Nanobody designs against Ruminococcus dihydrofolate reductase

The target is dihydrofolate reductase from Ruminococcus, the enzyme that reduces dihydrofolate to tetrahydrofolate.

Target sequence: MNLIAAVDGAWHIGLGSRTAYYLPQDLHHFRRLTYGGVVVMGRKTFETLPHPLEGRVNLVLSRCMQPRPDIVLCRELSLLPGMLRSMENRPVWAIGGAEIYRLLLPYCTCAHMTYTERIYPADCTFPTPLPALGWMLESEEPVPDTNGEFQFRVYRNPAPKTLA

Starting nanobody (VHH) sequence: ELQLVESGGGLVQAGGSLTVSCAASGRILSLYNNGWSRQAPGKERELVAVITVLDTLKYADTVKGRFTISRDNAKNTLYLQMNSLKPEDTAMYYCAANTAGGKVKLYWGQGTQVTVSG

Here is the predicted structure of the unmutated complex.
Amino acid sequence: MNLIAAVDGAWHIGLGSRTAYYLPQDLHHFRRLTYGGVVVMGRKTFETLPHPLEGRVNLVLSRCMQPRPDIVLCRELSLLPGMLRSMENRPVWAIGGAEIYRLLLPYCTCAHMTYTERIYPADCTFPTPLPALGWMLESEEPVPDTNGEFQFRVYRNPAPKTLA
Amino acid sequence: ELQLVESGGGLVQAGGSLTVSCAASGRILSLYNNGWSRQAPGKERELVAVITVLDTLKYADTVKGRFTISRDNAKNTLYLQMNSLKPEDTAMYYCAANTAGGKVKLYWGQGTQVTVSG
Repeated sequence: MNLIAAVDGAWHIGLGSRTAYYLPQDLHHFRRLTYGGVVVMGRKTFETLPHPLEGRVNLVLSRCMQPRPDIVLCRELSLLPGMLRSMENRPVWAIGGAEIYRLLLPYCTCAHMTYTERIYPADCTFPTPLPALGWMLESEEPVPDTNGEFQFRVYRNPAPKTLA
Repeated sequence: ELQLVESGGGLVQAGGSLTVSCAASGRILSLYNNGWSRQAPGKERELVAVITVLDTLKYADTVKGRFTISRDNAKNTLYLQMNSLKPEDTAMYYCAANTAGGKVKLYWGQGTQVTVSG
């Protein structure tokens, strides 16, 4: 499965119900990569959305959330492999928040990280900087119209676990 | 700046062995996570082996048990020992280094070709 996030120079991901920074090019990047796939998120992340993400299967991992007709509810991580097999032709994306990233990071092969050296006000941080876990930066490309301040990065997991 | 130069590629028979090397200059390799990636024509680049700054070794399932990554700190050189080679291992092999924390920089070498005839 894949991971997608936006982080700053201290690996912050959010402040309150918002991302650490606002970047319209990142919203387009996120949609382009995840459209037609399965997006896996926690309840708090889902509650920040005005609607379920269009053109994607919205899978919410939560023990206590009430069922809804417009999402796929997964109550435990152990159920996730079975649910994902029923969607076998769709790319799978972990989209947050921090707890979902922490739970799923060992099973991700690739992480698409929008990155900046700047540090923004935040109360939420990505679980662990990927280089500290032995992930290798595979590619980096400047985000258009940002004067090189933002980068689209791809990190590769050298030893992804199988989600079983 | 860190400079990386791969060598030791060549033609080898299926089932054979080959060691590729990556000589580094300008910086000390052991201060970085070091890795070997490979790319066959028309395929995505694959990370096959990593040695971390803590000397932890990690391997892709496609090479586990056949490939061994090592580093000689006195020579500032990274190695990939490849055993039981298969035609599917045919690729350009690239040495890479990334910082383990803080501002991450990507360093790649030019690559060395490994061709496995079957």

The modelled site centres on the target's stretch from Pro131 to Glu138 and the neighbouring strand and loop around Pro158. Numbering is sequential along each chain and follows no antibody scheme. All structures and effects on binding here are computed rather than measured, and reflect how a structure prediction model judges the interface.

In the starting binder, framework Leu47 and CDR2 Val50 lie against target Met136 and Pro158. In CDR3, Val104 and Leu106 rest on target Leu137, and Lys103 forms a salt bridge with target Glu117. Binder Asn33, Lys58 and Asn98 hydrogen-bond to the target backbone.

The first design changes CDR3 Asn98 to Gln and is disfavored by the calculation relative to the start. Asn98 lies against target Met136 and Leu137 and hydrogen-bonds to the Leu137 backbone. Gln carries the same amide one carbon further out, which may spoil that fit, though the variant has no reliable pose to confirm it.

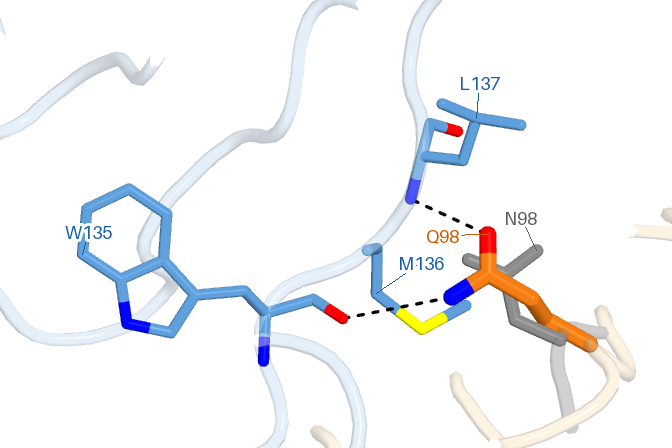
Asn98 to Gln beside target Trp135, Met136 and Leu137, with the old side chain gray, the new one orange and target residues blue. In every panel, a dashed line is a polar contact in that particular model; the discussion ignores those that don't recur across predictions.

Changing CDR2 Thr52 to Val is also disfavored. Thr52 only grazes target Gly134, and the variant cannot be placed with confidence. Val trades a hydroxyl for a methyl group, but so slight a contact does not explain the loss.

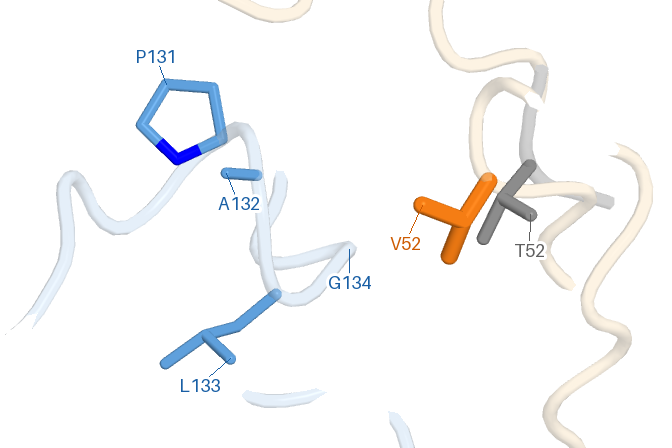
Thr52 to Val near target Pro131 to Gly134.

The next design combines Val104 to Phe with Leu106 to Asp in CDR3, and the calculation disfavors it. Both original side chains cover target Leu137, and the new pose is uncertain. Phe may be too bulky, or Asp may put a charge against a nonpolar surface near target Glu138.

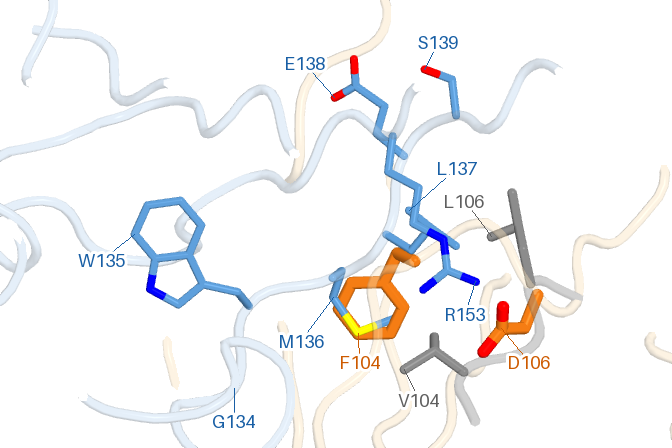
Val104 to Phe and Leu106 to Asp, overlaid on the earlier pose near target Leu137, Glu138 and Arg153.

Asn34 to Phe in CDR1, together with Ala96 to Trp in CDR3, is disfavored. The original residues each brush target Met136, and no dependable pose emerges with the replacements. There may be too little room for one or both rings.

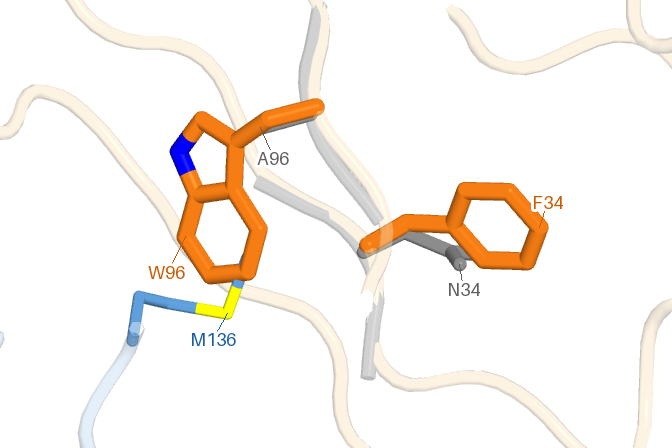
Asn34 to Phe and Ala96 to Trp, overlaid on the earlier pose beside target Met136.

Changing CDR3 Gly102 to Pro leaves the calculated outcome about the same. Gly102 has no consistent target contact, whereas Pro102 makes a backbone hydrogen bond to target Trp11. That bond brings no clear advantage here, and the change is not kept.

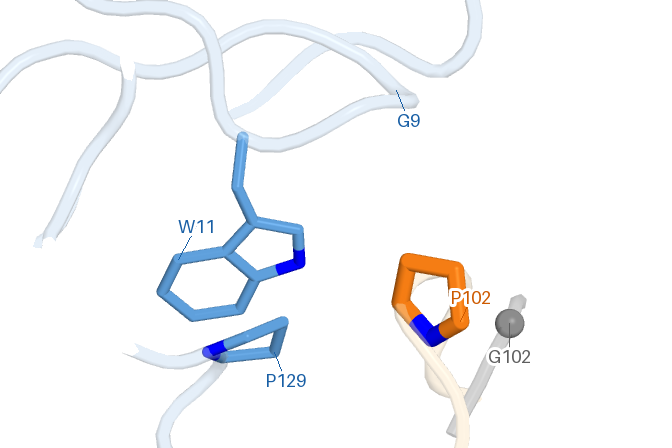
Gly102 to Pro with target Gly9, Trp11 and Pro129.

The calculation is likewise indifferent to CDR2 Tyr59 to Leu. Either side chain only skims target Pro158 and Ala159, which suggests a peripheral position. The start remains the best design so far.

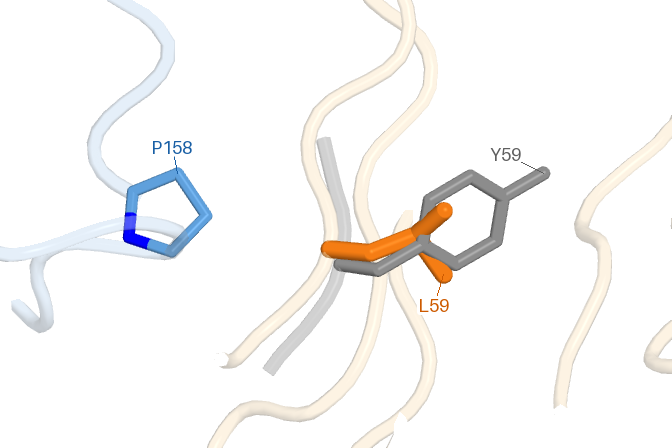
Tyr59 to Leu near target Pro158.

Changing CDR2 Lys58 to Leu is strongly favored by the calculation. Lys58 hydrogen-bonds to the backbone of target Leu133 and rests on Pro158. Leu gives up the bond and sits against both Gly134 and Pro158, while binder Leu106 gains contact with target Glu138. Glycine and proline offer a surface with no charge to pair with, so a branched hydrocarbon probably suits it better than a flexible, charged chain. This becomes the best design so far, and Leu58 is carried forward.

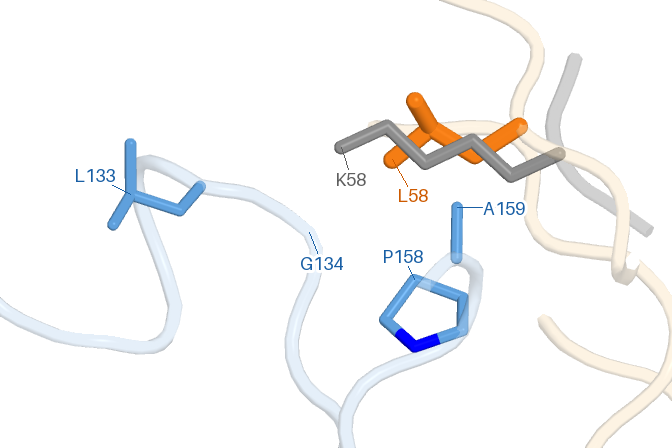
Lys58 to Leu with target Leu133, Gly134, Pro158 and Ala159.

On that background, binder Gly102 to Ile is about neutral. Gly102 now lightly touches target Tyr115 and Arg153, and Ile is similarly marginal against Gly9 and Tyr115. Framework Trp108 gains packing and a hydrogen bond to the backbone of target Glu138, but with no net predicted benefit, so Gly stays.

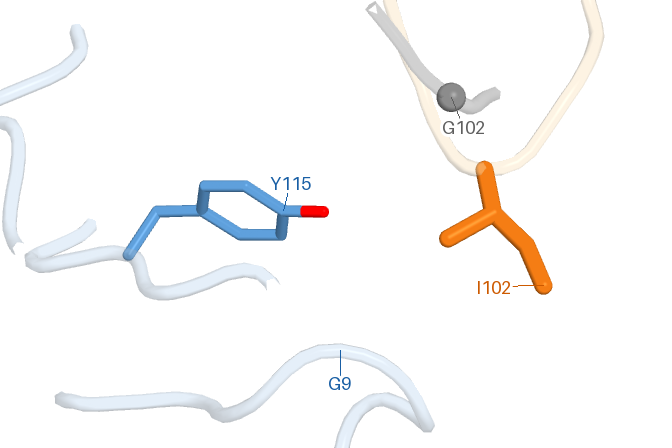
Gly102 to Ile near target Gly9 and Tyr115, with the old binder overlaid on the new pose.

Pairing CDR1 Asn33 to Trp with CDR2 Leu58 to His is strongly disfavored. Trp removes the amide that bonds to the backbone of target Pro131, and His puts a more polar ring where Leu meets target Gly134 and Pro158. The variant has no trustworthy pose, and either change could be responsible.

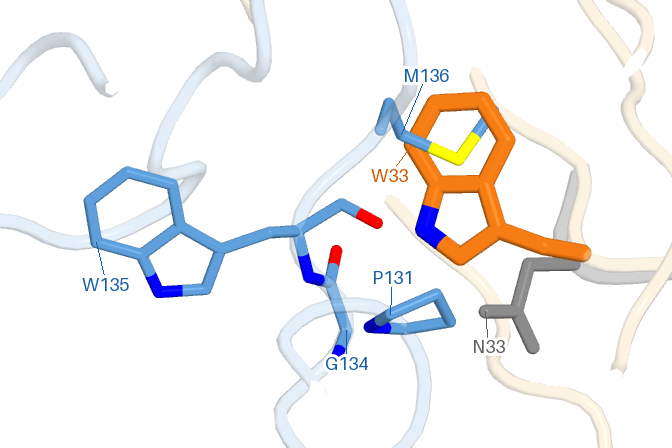
Asn33 to Trp, overlaid on the earlier pose near target Pro131, Gly134 and Met136.

Binder Asn34 to Phe with Val50 to Trp is also strongly disfavored by the calculation. Val50 fits against target Gly134, Met136 and Pro158, while Asn34 just reaches Met136. Trp could overfill that central space, but the pose is uncertain, and Phe34 also appears in an earlier disfavored pair.

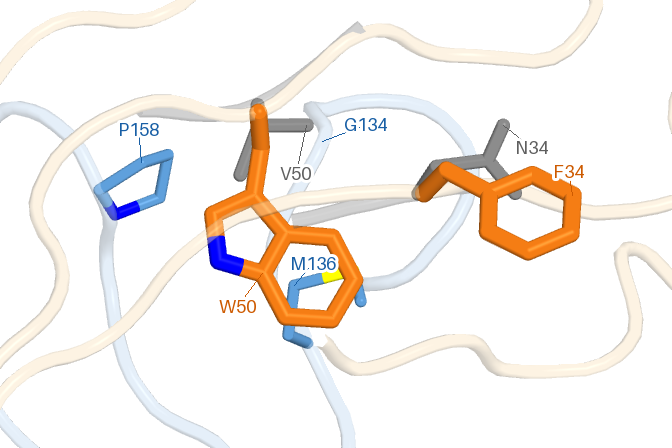
Val50 to Trp and Asn34 to Phe, overlaid on the earlier pose with target Gly134, Met136 and Pro158.

With CDR1 Gly35 to Glu and CDR3 Thr99 to Asn, the design is strongly disfavored. Gly35 makes only glancing contact with target Met136, as Thr99 does with Pro131, and the variant is not confidently placed. These contacts explain little, although a charged side chain may be hard to accommodate where glycine has none.

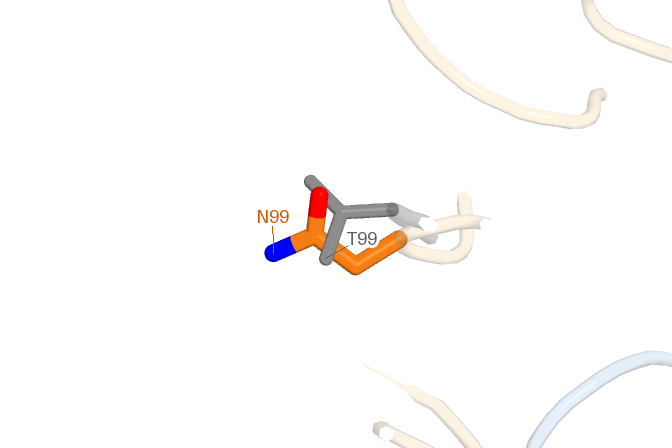
Thr99 to Asn, overlaid on the earlier pose, with no target residue close enough to draw.

Binder Asn33 to Tyr is then combined with Gly102 to Ile, and the calculation strongly disfavors the pair. Ile102 alone is neutral on this background, which points to Tyr33. No reliable pose is available, but the likely costs are the added bulk and the loss of Asn33's bond to the target Pro131 backbone.

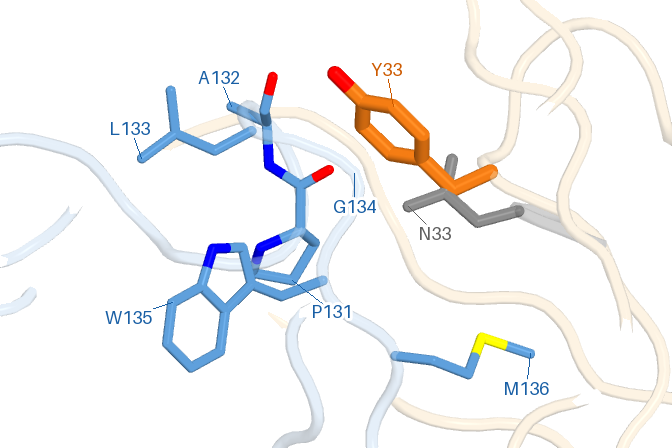
Asn33 to Tyr beside target Pro131 to Met136.

Binder Tyr59 to Met makes no appreciable difference and is not kept. Like Tyr and Leu, Met stays at the fringe of target Pro158 and Ala159, so this side chain appears to contribute little.

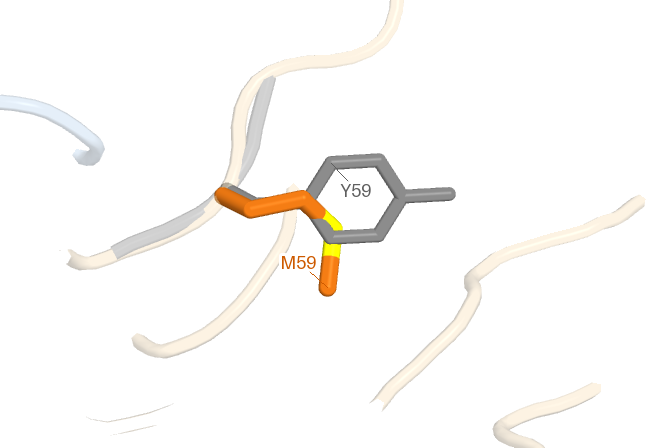
Tyr59 to Met, with no target residue close enough to draw.

Gly102 to Pro together with Leu106 to Ala, both in CDR3, is favored by the calculation. Pro102 replaces faint contacts at target Tyr115 and Arg153 with a backbone hydrogen bond to Trp11. Ala106 still touches target Leu137 but leaves Glu138, which binder Trp108 now covers. Elsewhere, binder Val104 gains target Pro131, and binder Leu58 shifts from target Gly134 to Ala159. Binder Asn98 and Lys103 lose their packing against target Leu137 and Glu117, respectively.

The interface seems to settle a little differently. Pro102 alone is neutral on the starting background and Ala106 is untested alone, so neither can take sole credit. Both are carried forward in the best design so far.

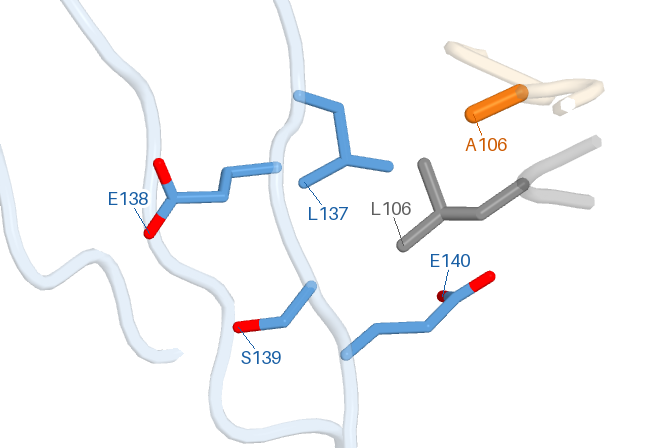
Leu106 to Ala beside target Leu137 to Glu140.

Changing binder Asn98 to Gln and Ala106 to Lys is strongly disfavored. Gln keeps Asn's contacts and adds packing on target Leu137 and a bond to the Trp135 backbone. Lys touches Leu137 as Ala does and also bonds to its backbone, and binder Ala100 gains a backbone bond with target Ala132. However, binder Val104 loses its backbone bond to target Arg153, and binder Trp108 comes away from target Glu138. The longer side chains may displace CDR3, at a cost the new hydrogen bonds do not repay.

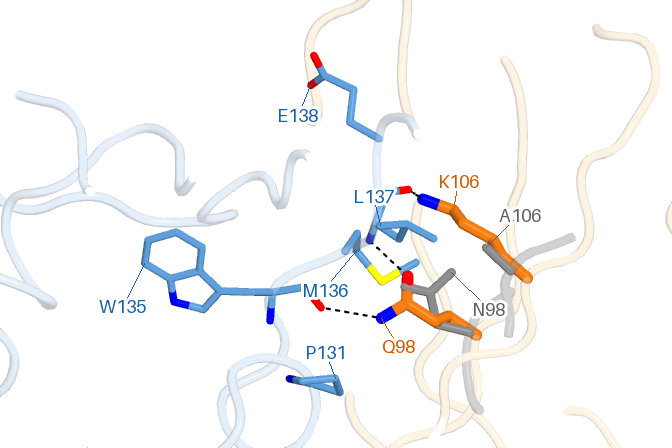
Asn98 to Gln and Ala106 to Lys with target Pro131 and Trp135 to Glu138.

CDR1 Ile28 to Pro with CDR3 Pro102 to Tyr is favored. Neither residue at position 28 makes lasting contact with the target. Tyr102 keeps the backbone bond to target Trp11 and adds packing against Ala10, Trp11 and Pro129, a largely nonpolar patch suited to an aromatic ring. This is the likelier source of the gain, though Pro28 could help by stiffening CDR1. Both changes join the best design so far.

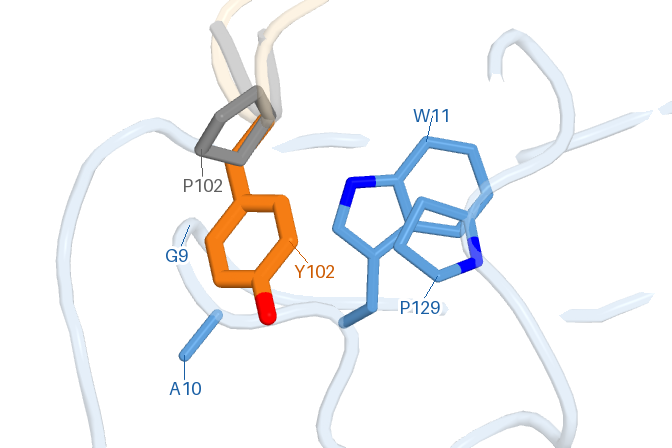
Pro102 to Tyr with target Gly9, Ala10, Trp11 and Pro129.

Asn33 to Leu plus Asn34 to Tyr in CDR1 is strongly disfavored by the calculation. Leu33 rests against target Pro131, Gly134 and Met136 but cannot make Asn's hydrogen bond to the Pro131 backbone. Tyr34, like Asn34, only brushes Met136, and binder Val104 loses contact with target Tyr155. Nonpolar packing seems a poor substitute for that bond, although the ring at position 34 may share the blame.

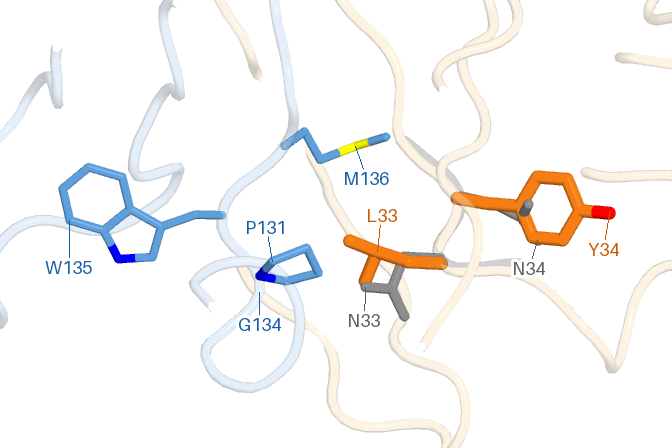
Asn33 to Leu and Asn34 to Tyr with target Pro131, Gly134, Trp135 and Met136.

The best design overall differs from the start by Ile28 to Pro, Lys58 to Leu, Gly102 to Tyr and Leu106 to Ala. The calculation strongly favors it over the start, and its interface is predicted with confidence.

Final nanobody sequence: ELQLVESGGGLVQAGGSLTVSCAASGRPLSLYNNGWSRQAPGKERELVAVITVLDTLLYADTVKGRFTISRDNAKNTLYLQMNSLKPEDTAMYYCAANTAGYKVKAYWGQGTQVTVSG

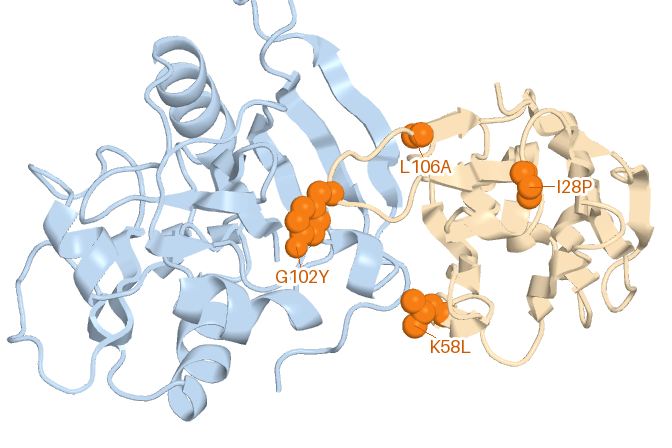
The final complex, with the target pale blue, the binder pale orange and side chains that differ from the start as orange spheres.

The predictions favor a binder that covers target Gly134, Met136 and Pro158 with moderately sized aliphatic side chains, here Leu47, Val50 and Leu58. Leu58 is the only gain traced to a single change. Beside this patch, they favor short amides at binder positions 33 and 98, which bond to the backbone of target Pro131 and Leu137. In CDR3, the preferred arrangement has Tyr102 against target Ala10, Trp11 and Pro129, compact nonpolar Val104 and Ala106 on target Leu137, and Lys103 beside target Glu117. From the framework, Trp108 rests on target Glu138 and Ala60 makes a backbone bond with target Pro158.

Binder position 59 tolerates Leu or Met without predicted benefit. Every design that replaces Asn33 or Asn98 is disfavored. The predictions also argue against large rings at binder positions 34, 50, 96 and 104 and against charges at 35 and 106, though these warnings all come from paired changes.